Designing a minibinder for a DUF4440 protein

The target is a DUF4440 domain-containing protein from Bacillales, and the sequence used may be one domain of it.

Target sequence: MENESAALKKHLCQLEQMLLKPEIRSSPKEPEKLLADDFFEFGSSGVDEGGLNIRKMTLYDFKIHPLSENAVLPTFRVKDETRRQDTLRSSIWKFCDGRWQMFFHQGTLIKS

The site is mostly strands, with neighbouring loops and a little helix. Its strands offer backbone hydrogen bonds and hydrophobic side chains, with charged residues among and around them. The binder has 92 residues.

Starting design: QSSIKDFADNIGFAIEVSEEDPEKTIEEIIKEHPNLEPQPQDDEGTRFSPESGVVGAHTYVDKKTGELYLLLLLLLDGKYLLMLLNLAAENQ

Predicted complex (target, then binder):
């Protein structure tokens, strides 16, 4: 018997990985497919090379934490090989209007 | 269900629900974990929809273990949910 939580974990992991892809991050429209309607823009921090958004980033240690029937909090690490730094990330995804949408995202720089 | 401490020991995070004054609950949690020090947020900041329910998000490091924690205050379905998540631990 398969665990429904395992299937959800895999699906949300794929969505988070899509948001890390350069072709998605550089497009004005592709992130909107995964974000809540009134989600404000990605921050301007750390991107200061004339609009270059091509970074090699790898997601690992993905976990999900249920908040309610239709709300889940993933946590994961992102290794940014271009900038040689790691972050710990967390997001809140809600199932709304027939799709999972990201309503919240934050990252924390790892000191060690 | 057991206490918040049982959750943290078993799954690497703690969950606490504040009823009336979530800021007081946050102060109590920080006092109960004196090794937690605030961490700088990343340079991309925090991004959210106003409908997310997120009221506050702060990251801490346990100075004894080096483990990172996210303190997250949510308002979901009319209830406050305060979570202290262990982001750095790989529970074995």
């Amino acid at each position: 018997m398969e665990n429904e939580s395992a299937a959800l974990k895999k699906h949300l992991c794929q969505l988070e990985q899509m948001l890390l892809k350069p072709e998605i991050r550089s497009s004005p429209k592709e992130p909107e497919k995964l974000l809540a309607d009134d989600f404000f823009e990605f921050g301007s921090s750390g991107v200061d090379e004339g609009g270059l958004n091509i970074r090699k980033m790898t997601l690992y240690d993905f976990k999900i934490h249920p908040l309610s029937e239709n709300a889940v909090l993933p946590t994961f690490r992102v290794k940014d090989e271009t900038r040689r730094q790691d972050t710990l990330r967390s997001s809140i995804w809600k199932f709304c209007d027939g799709r999972w949408q990201m309503f919240f995202h934050q990252g924390t720089l790892i000191k060690s | 269900q057991s206490s918040i401490k049982d959750f943290a020991d078993n799954i690497g995070f703690a969950i606490e629900v504040s009823e009336e004054d979530p800021e007081k609950t946050i102060e109590e949690i920080i006092k109960e974990h004196p090794n937690l020090e605030p961490q700088p947020q990343d340079d991309e900041g925090t991004r959210f929809s106003p409908e997310s329910g997120v009221v506050g998000a702060h990251t801490y490091v346990d100075k004894k273990t080096g483990e990172l924690y996210l303190l997250l205050l949510l308002l979901l379905d009319g209830k406050y949910l305060l979570m202290l998540l262990n982001l750095a631990a790989e529970n074995q």

Nothing here is measured: all structures and binding effects are computational predictions. Each candidate makes one or more swaps in the best design so far and is compared with it.

1. Carrying L87V, the predicted complex appears less stable than the starting design. Binder L87, on strand 6, rests against target T75 and L88. Valine is shorter and may fail to reach them, but the candidate has no reliable pose to confirm this. Leucine stays.

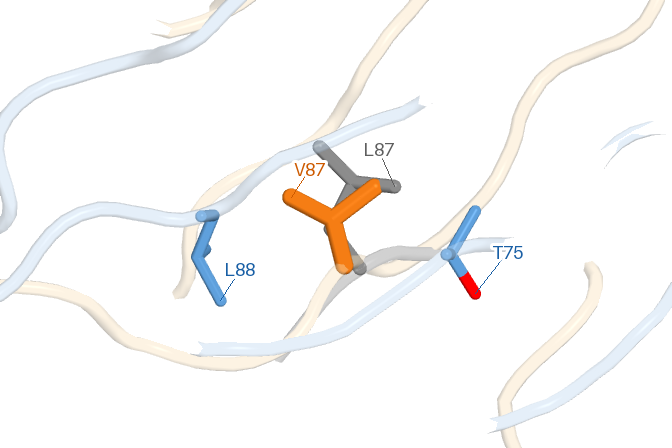
Binder swap L87V, overlaid on the earlier pose near target T75 and L88, with the old side chain gray, the new one orange and target residues blue. Dashes in these pictures mark polar contacts in a single prediction; the discussion ignores those that don't recur across predictions.

2. Here R47Q and F48V keep predicted binding about steady. Both lie on binder strand 3. Q47 keeps the backbone hydrogen bond to target H105 and sheds a like-charge approach to target R89, while V48 holds target F104 but loses F40. Gains and losses may cancel, and neither swap is kept.

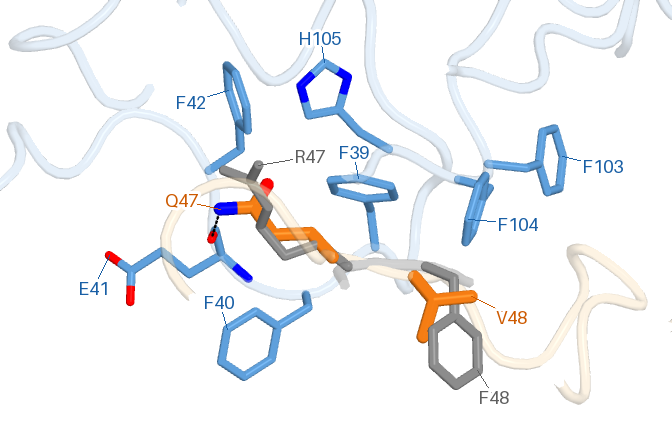
Binder swaps R47Q and F48V near target F39, F40, F104 and H105.

3. Put simply, I11N, D43P, L72I and L74I are predicted to make this binder stick much more tightly. Binder position 11 has no steady contact either way. In a binder loop, P43 gives up a backbone hydrogen bond to target S45. On strand 5, I72 keeps target L73 but loses F104, and I74 only grazes target L67 and I92.

The new bonds arise elsewhere: binder Q41 hydrogen-bonds to target Q106, and binder E44 trades its salt bridge with target R89 for one with R83, plus a backbone hydrogen bond to R89. Proline may stiffen this loop usefully, but no swap can be credited alone. All four are carried forward.

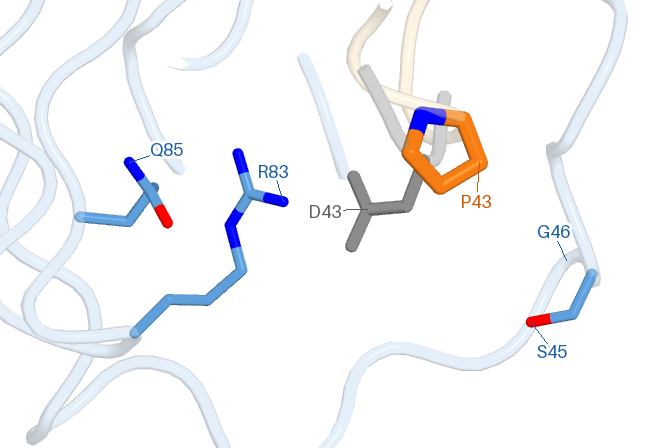
Binder swap D43P near target S45, G46, R83 and Q85.

4. In the variant with Q41L and P50K, predicted recognition of the target is poorer. Both are binder loop positions. Leucine cannot make glutamine's hydrogen bond to target Q106, and K50 loses proline's light touch on target D38 and F40. The pose shifts, and binder S49 loses its bonds to target D38 and F103. Both swaps are dropped.

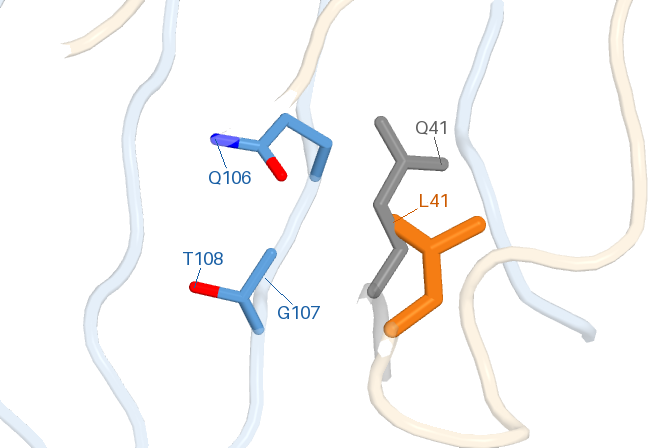
Binder swap Q41L near target Q106, G107 and T108.

5. With D42N, predicted binding deteriorates versus the best design so far. Binder D42, in a loop, forms salt bridges with target R83 and R89 and lies against T87, G107 and L109. Asparagine keeps only the backbone hydrogen bond to target G107. Since the side chains are similar in size, the missing negative charge is the likely cause. Aspartate stays.

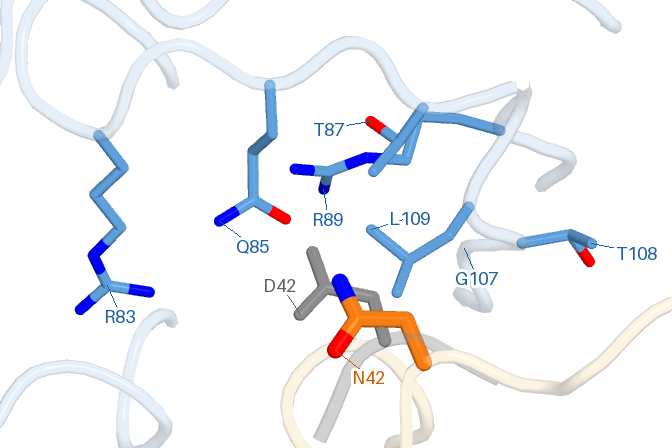
Binder swap D42N near target R83, R89, G107 and L109.

6. With R47F and V54I on the binder, predicted affinity falls sharply. In the best design so far, binder R47 makes a salt bridge with target E41, and loop residue V54 sits against target F104. Phenylalanine cannot pair with a charge, and isoleucine may crowd its spot. No dependable pose emerges to test either idea, and both swaps are discarded.

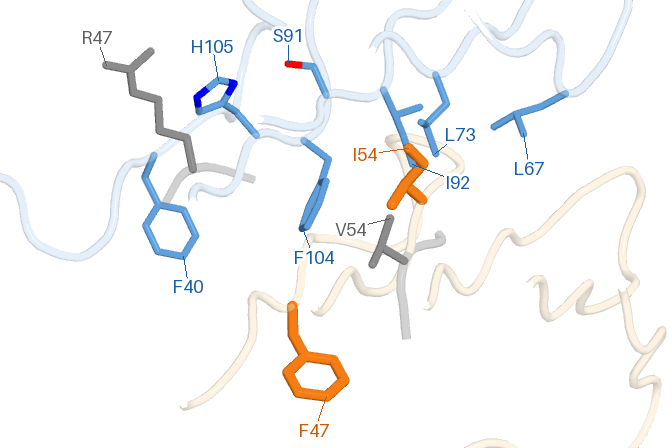
Binder swaps R47F and V54I, overlaid on the earlier pose near target F40, F104 and H105.

7. Carrying E51L, the modelled complex appears about as stable as the best design so far. This binder loop position keeps its backbone hydrogen bond to target K94 and its contact with F103. Leucine removes a like-charge approach to target D38, but the hydrogen bonds from binder Q41 and S49 disappear, perhaps offsetting that relief. Glutamate stays.

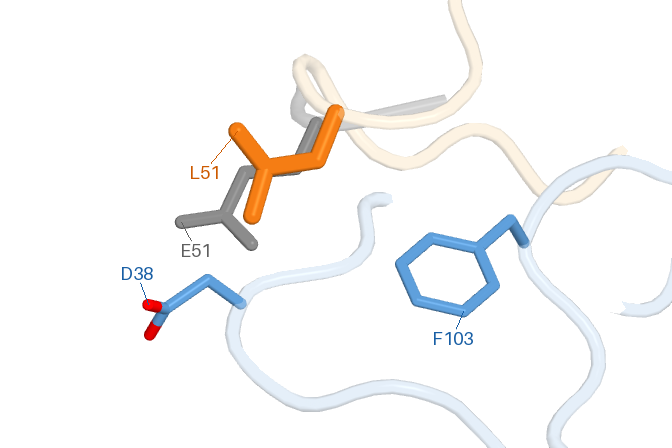
Binder swap E51L near target D38 and F103.

8. Here R47Q and V54L lower predicted binding. Binder Q47 gains a hydrogen bond to the backbone of target F42 but lacks the salt bridge to target E41, while binder L54 still meets target F104. R47Q was tolerated alongside F48V in candidate 2, but the starting design had no such bridge to lose. Either the lost charge or the larger residue at 54 could be responsible, and neither swap is kept.

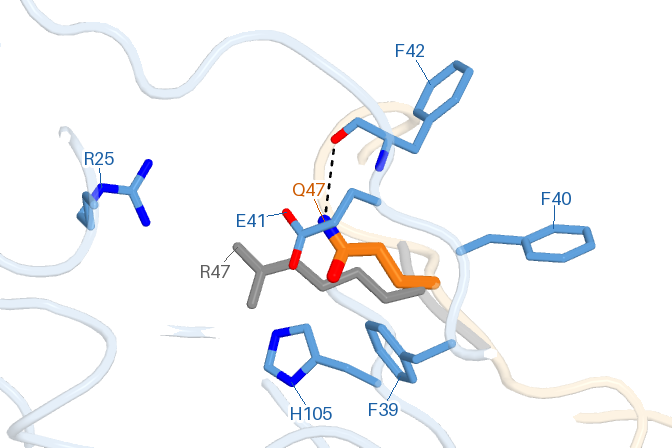
Binder swap R47Q near target R25, E41, F42 and H105.

9. L76K is predicted to make this binder stick less tightly. Binder L76, on strand 5, covers target L67 and A71, whereas lysine merely brushes target S68. A charged side chain probably suits this hydrophobic patch poorly, and several hydrogen bonds elsewhere also go. Leucine stays.

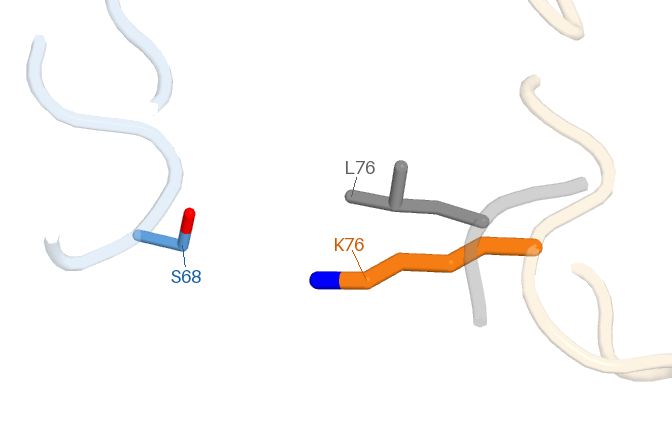
Binder swap L76K near target S68, with the old binder overlaid on the new pose.

10. In the variant with Q39N and E51Q, predicted recognition is far poorer. Binder loop residue Q39 had rested on target T108, and E51 on target F103. The candidate cannot be placed with confidence, and the old contacts do not explain so large a loss. Since position 51 accepts leucine, suspicion leans toward the shortened residue 39, without proof. Both swaps are dropped.

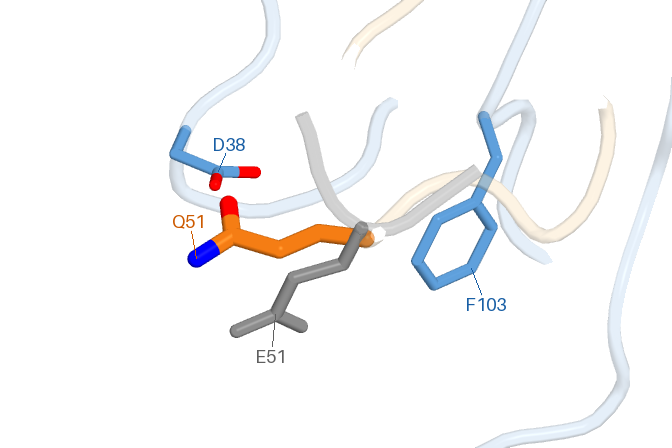
Binder swap E51Q, overlaid on the earlier pose near target D38 and F103.

11. With R47K, S49I, L70Y and A89G, predicted binding deteriorates greatly, leaving no trustworthy pose. On binder strand 3, R47 had paired with target E41, and S49 had hydrogen-bonded to target D38, which isoleucine's side chain cannot do. Binder L70, on strand 5, had only skimmed the target, and loop residue A89 had made a backbone hydrogen bond to target K63. The four effects cannot be separated, and none of the swaps is kept.

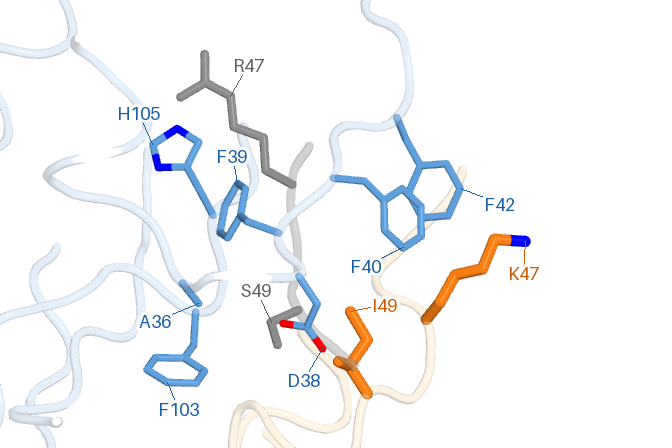
Binder swaps R47K and S49I, overlaid on the earlier pose near target D38, F39, F103 and H105.

12. With R47K and V54I on the binder, predicted affinity drops steeply, again without a reliable pose. Lysine preserves the positive charge that faced target E41, so charge at binder position 47 is not enough to rescue this pair. V54I, beside target F104, is shared with candidate 6, and R47K with candidate 11, so either could be at fault. Both are discarded.

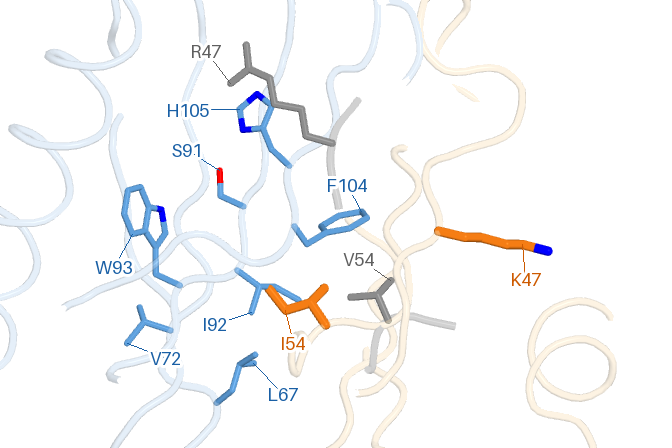
Binder swaps R47K and V54I, overlaid on the earlier pose near target I92, F104 and H105.

13. Carrying D42V and S49Y, the predicted complex appears far less stable, and its pose is uncertain. Valine removes the binder's charge facing target R83 and R89, a loss that already looked costly in candidate 5. Tyrosine adds a large ring where binder S49 lay close to target D38 and F103. Both may contribute, and neither is kept.

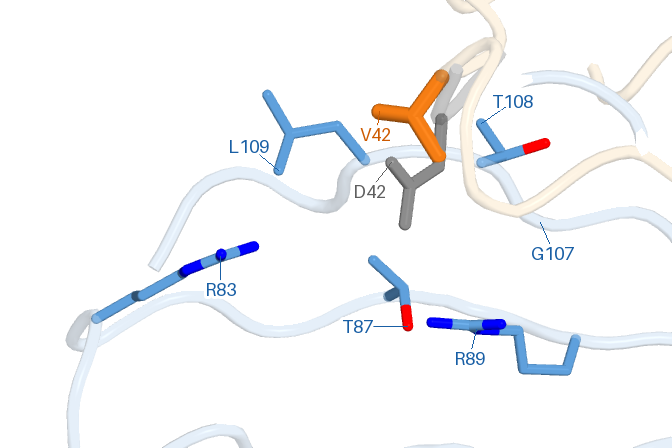
Binder swap D42V near target R83, T87, R89 and L109.

14. Here E51K and L76F lower predicted binding. Binder K51 touches target D38 but loses the contacts with K94 and F103, and binder F76 keeps target A71 but loses L67. Both replacements tried at 76 thus give up target L67, which suggests that leucine fits best, although E51K may share the blame. Both swaps are dropped.

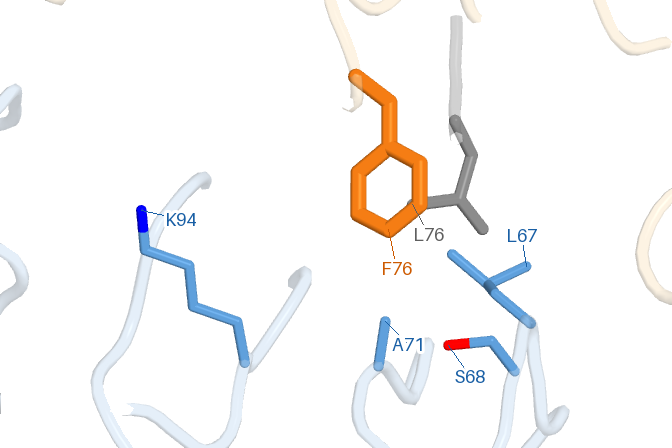
Binder swap L76F near target L67, S68, A71 and K94.

15. N91S is predicted to leave this binder sticking about as tightly as before. Binder N91, in the terminal loop, touches target K63, while serine makes no steady contact. That peripheral touch seems to contribute little. Asparagine stays.

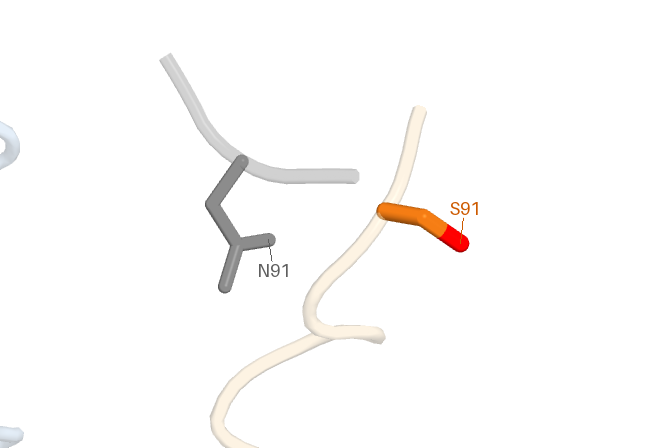
Binder swap N91S, with the old binder overlaid on the new pose and no target residue close enough to draw.

16. In the M83V variant, predicted recognition is better. On binder strand 6, methionine had leaned on target L67; valine only grazes target L67 and L73, while binder I74 now settles against target I92. Valine favors strands and may let the surfaces fit more closely. The I92 contact also appears in weaker candidates, however, so it cannot be the whole explanation. M83V is carried forward.

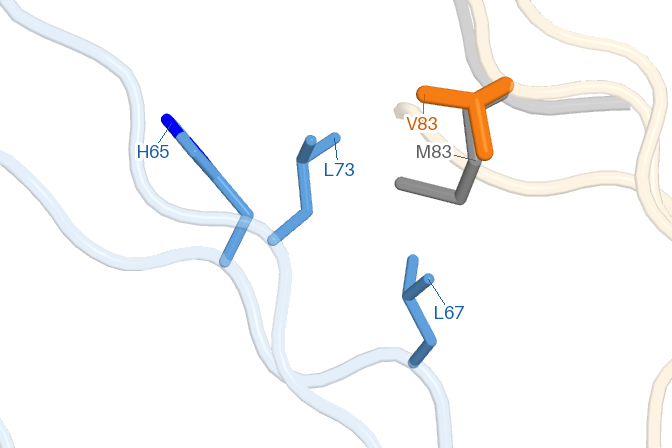
Binder swap M83V near target H65, L67 and L73.

17. With D9E and A88G, predicted binding improves over the best design so far. Binder position 9, in helix 1, has no steady contact before or after. At 88, on strand 6, glycine lightly touches target R77 where alanine made no steady contact. Along binder strand 3, G45 gains a backbone hydrogen bond to target F42, R47 gains contact with H105, and F48 moves from target F104 to F42. Glycine's flexibility may allow this adjustment, but neither swap is tested alone. Both are carried forward.

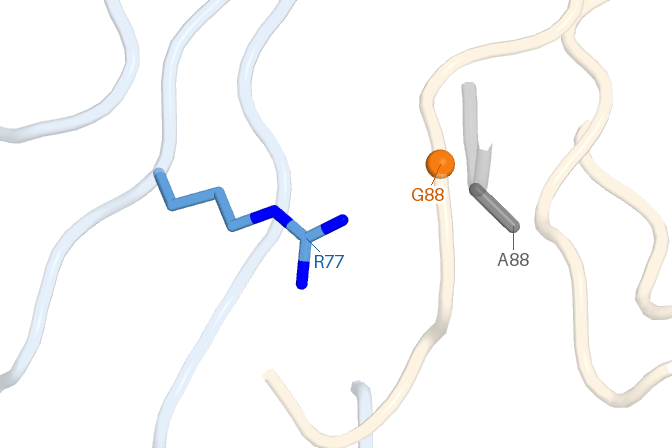
Binder swap A88G near target R77.

18. With G45K and I72V on the binder, predicted affinity decreases sharply, and no convincing pose remains. Binder G45 had bonded to the backbone of target F42, an approach that may leave no room for lysine. Valine at 72 shortens the side chain that met target L73. Either could matter, and both are discarded.

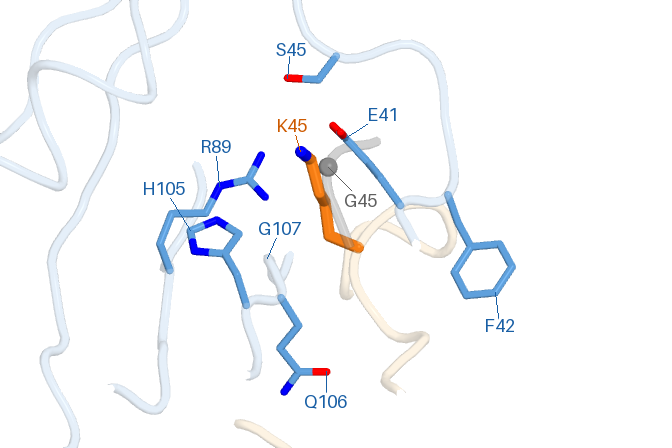
Binder swap G45K, overlaid on the earlier pose near target F42, R89, H105 and G107.

19. Carrying E44D and E51D, the modelled complex appears about as stable as the best design so far. Binder D44 moves its salt bridge from target R83 to R55, and D51 keeps the contacts with target K94 and F103. With several target arginines near this loop, a shorter acid can apparently find another partner. Neither swap is kept.

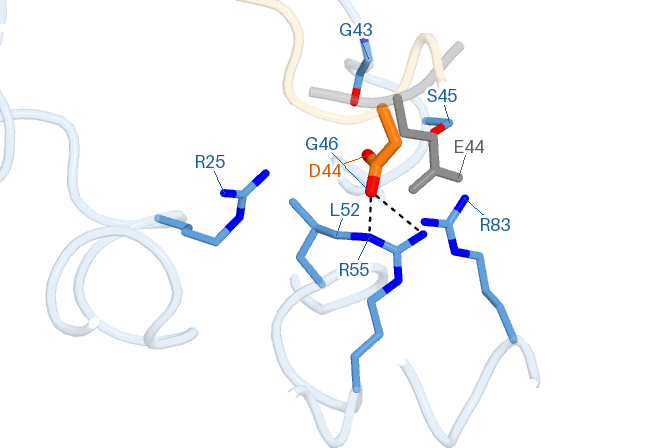
Binder swap E44D near target R25, R55 and R83.

The best design overall is candidate 17, which carries D9E, I11N, D43P, L72I, L74I, M83V and A88G. It is predicted to bind far better than the starting design, with a confidently modelled interface.

Final design: QSSIKDFAENNGFAIEVSEEDPEKTIEEIIKEHPNLEPQPQDPEGTRFSPESGVVGAHTYVDKKTGELYLLILILLDGKYLLVLLNLGAENQ

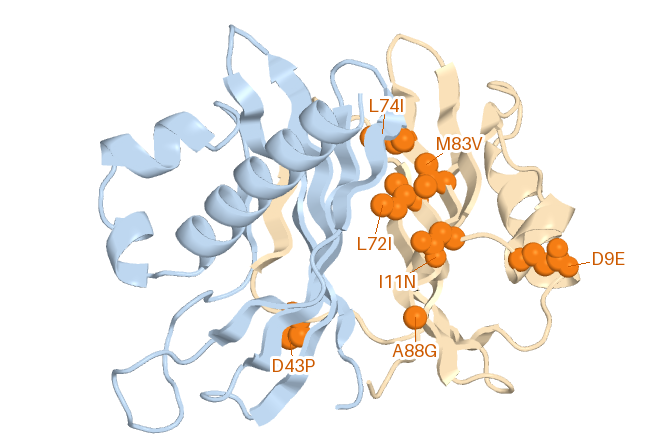
The whole final complex, with the target pale blue, the binder pale orange and side chains that differ from the start shown as orange spheres.

For this target, the predictions favor an acidic loop next to a closely paired strand. Binder D42 supplies the charge facing target R83 and R89, and even its neutral look-alike is predicted to weaken binding. Position 44 accepts either acid, and Q41 offers a hydrogen bond to target Q106. Binder residues 45 to 49 bond to the backbone of target F40, F42, F103 and H105. Here the predictions favor keeping G45, R47 and a small polar S49, with V54 nearby against target F104, although these positions were only changed in combination with others.

They also favor aliphatic side chains of suitable size on strands 5 and 6: binder I72 on target L73, I74 on I92, L76 and a compact V83 on L67, and a full-length L87 on T75 and L88. Binder positions 51 and 91 tolerate some change. The main things to avoid are neutralizing binder 42, placing a charge at 76, shortening 87 and, less certainly, adding bulk at 45, 49 or 54.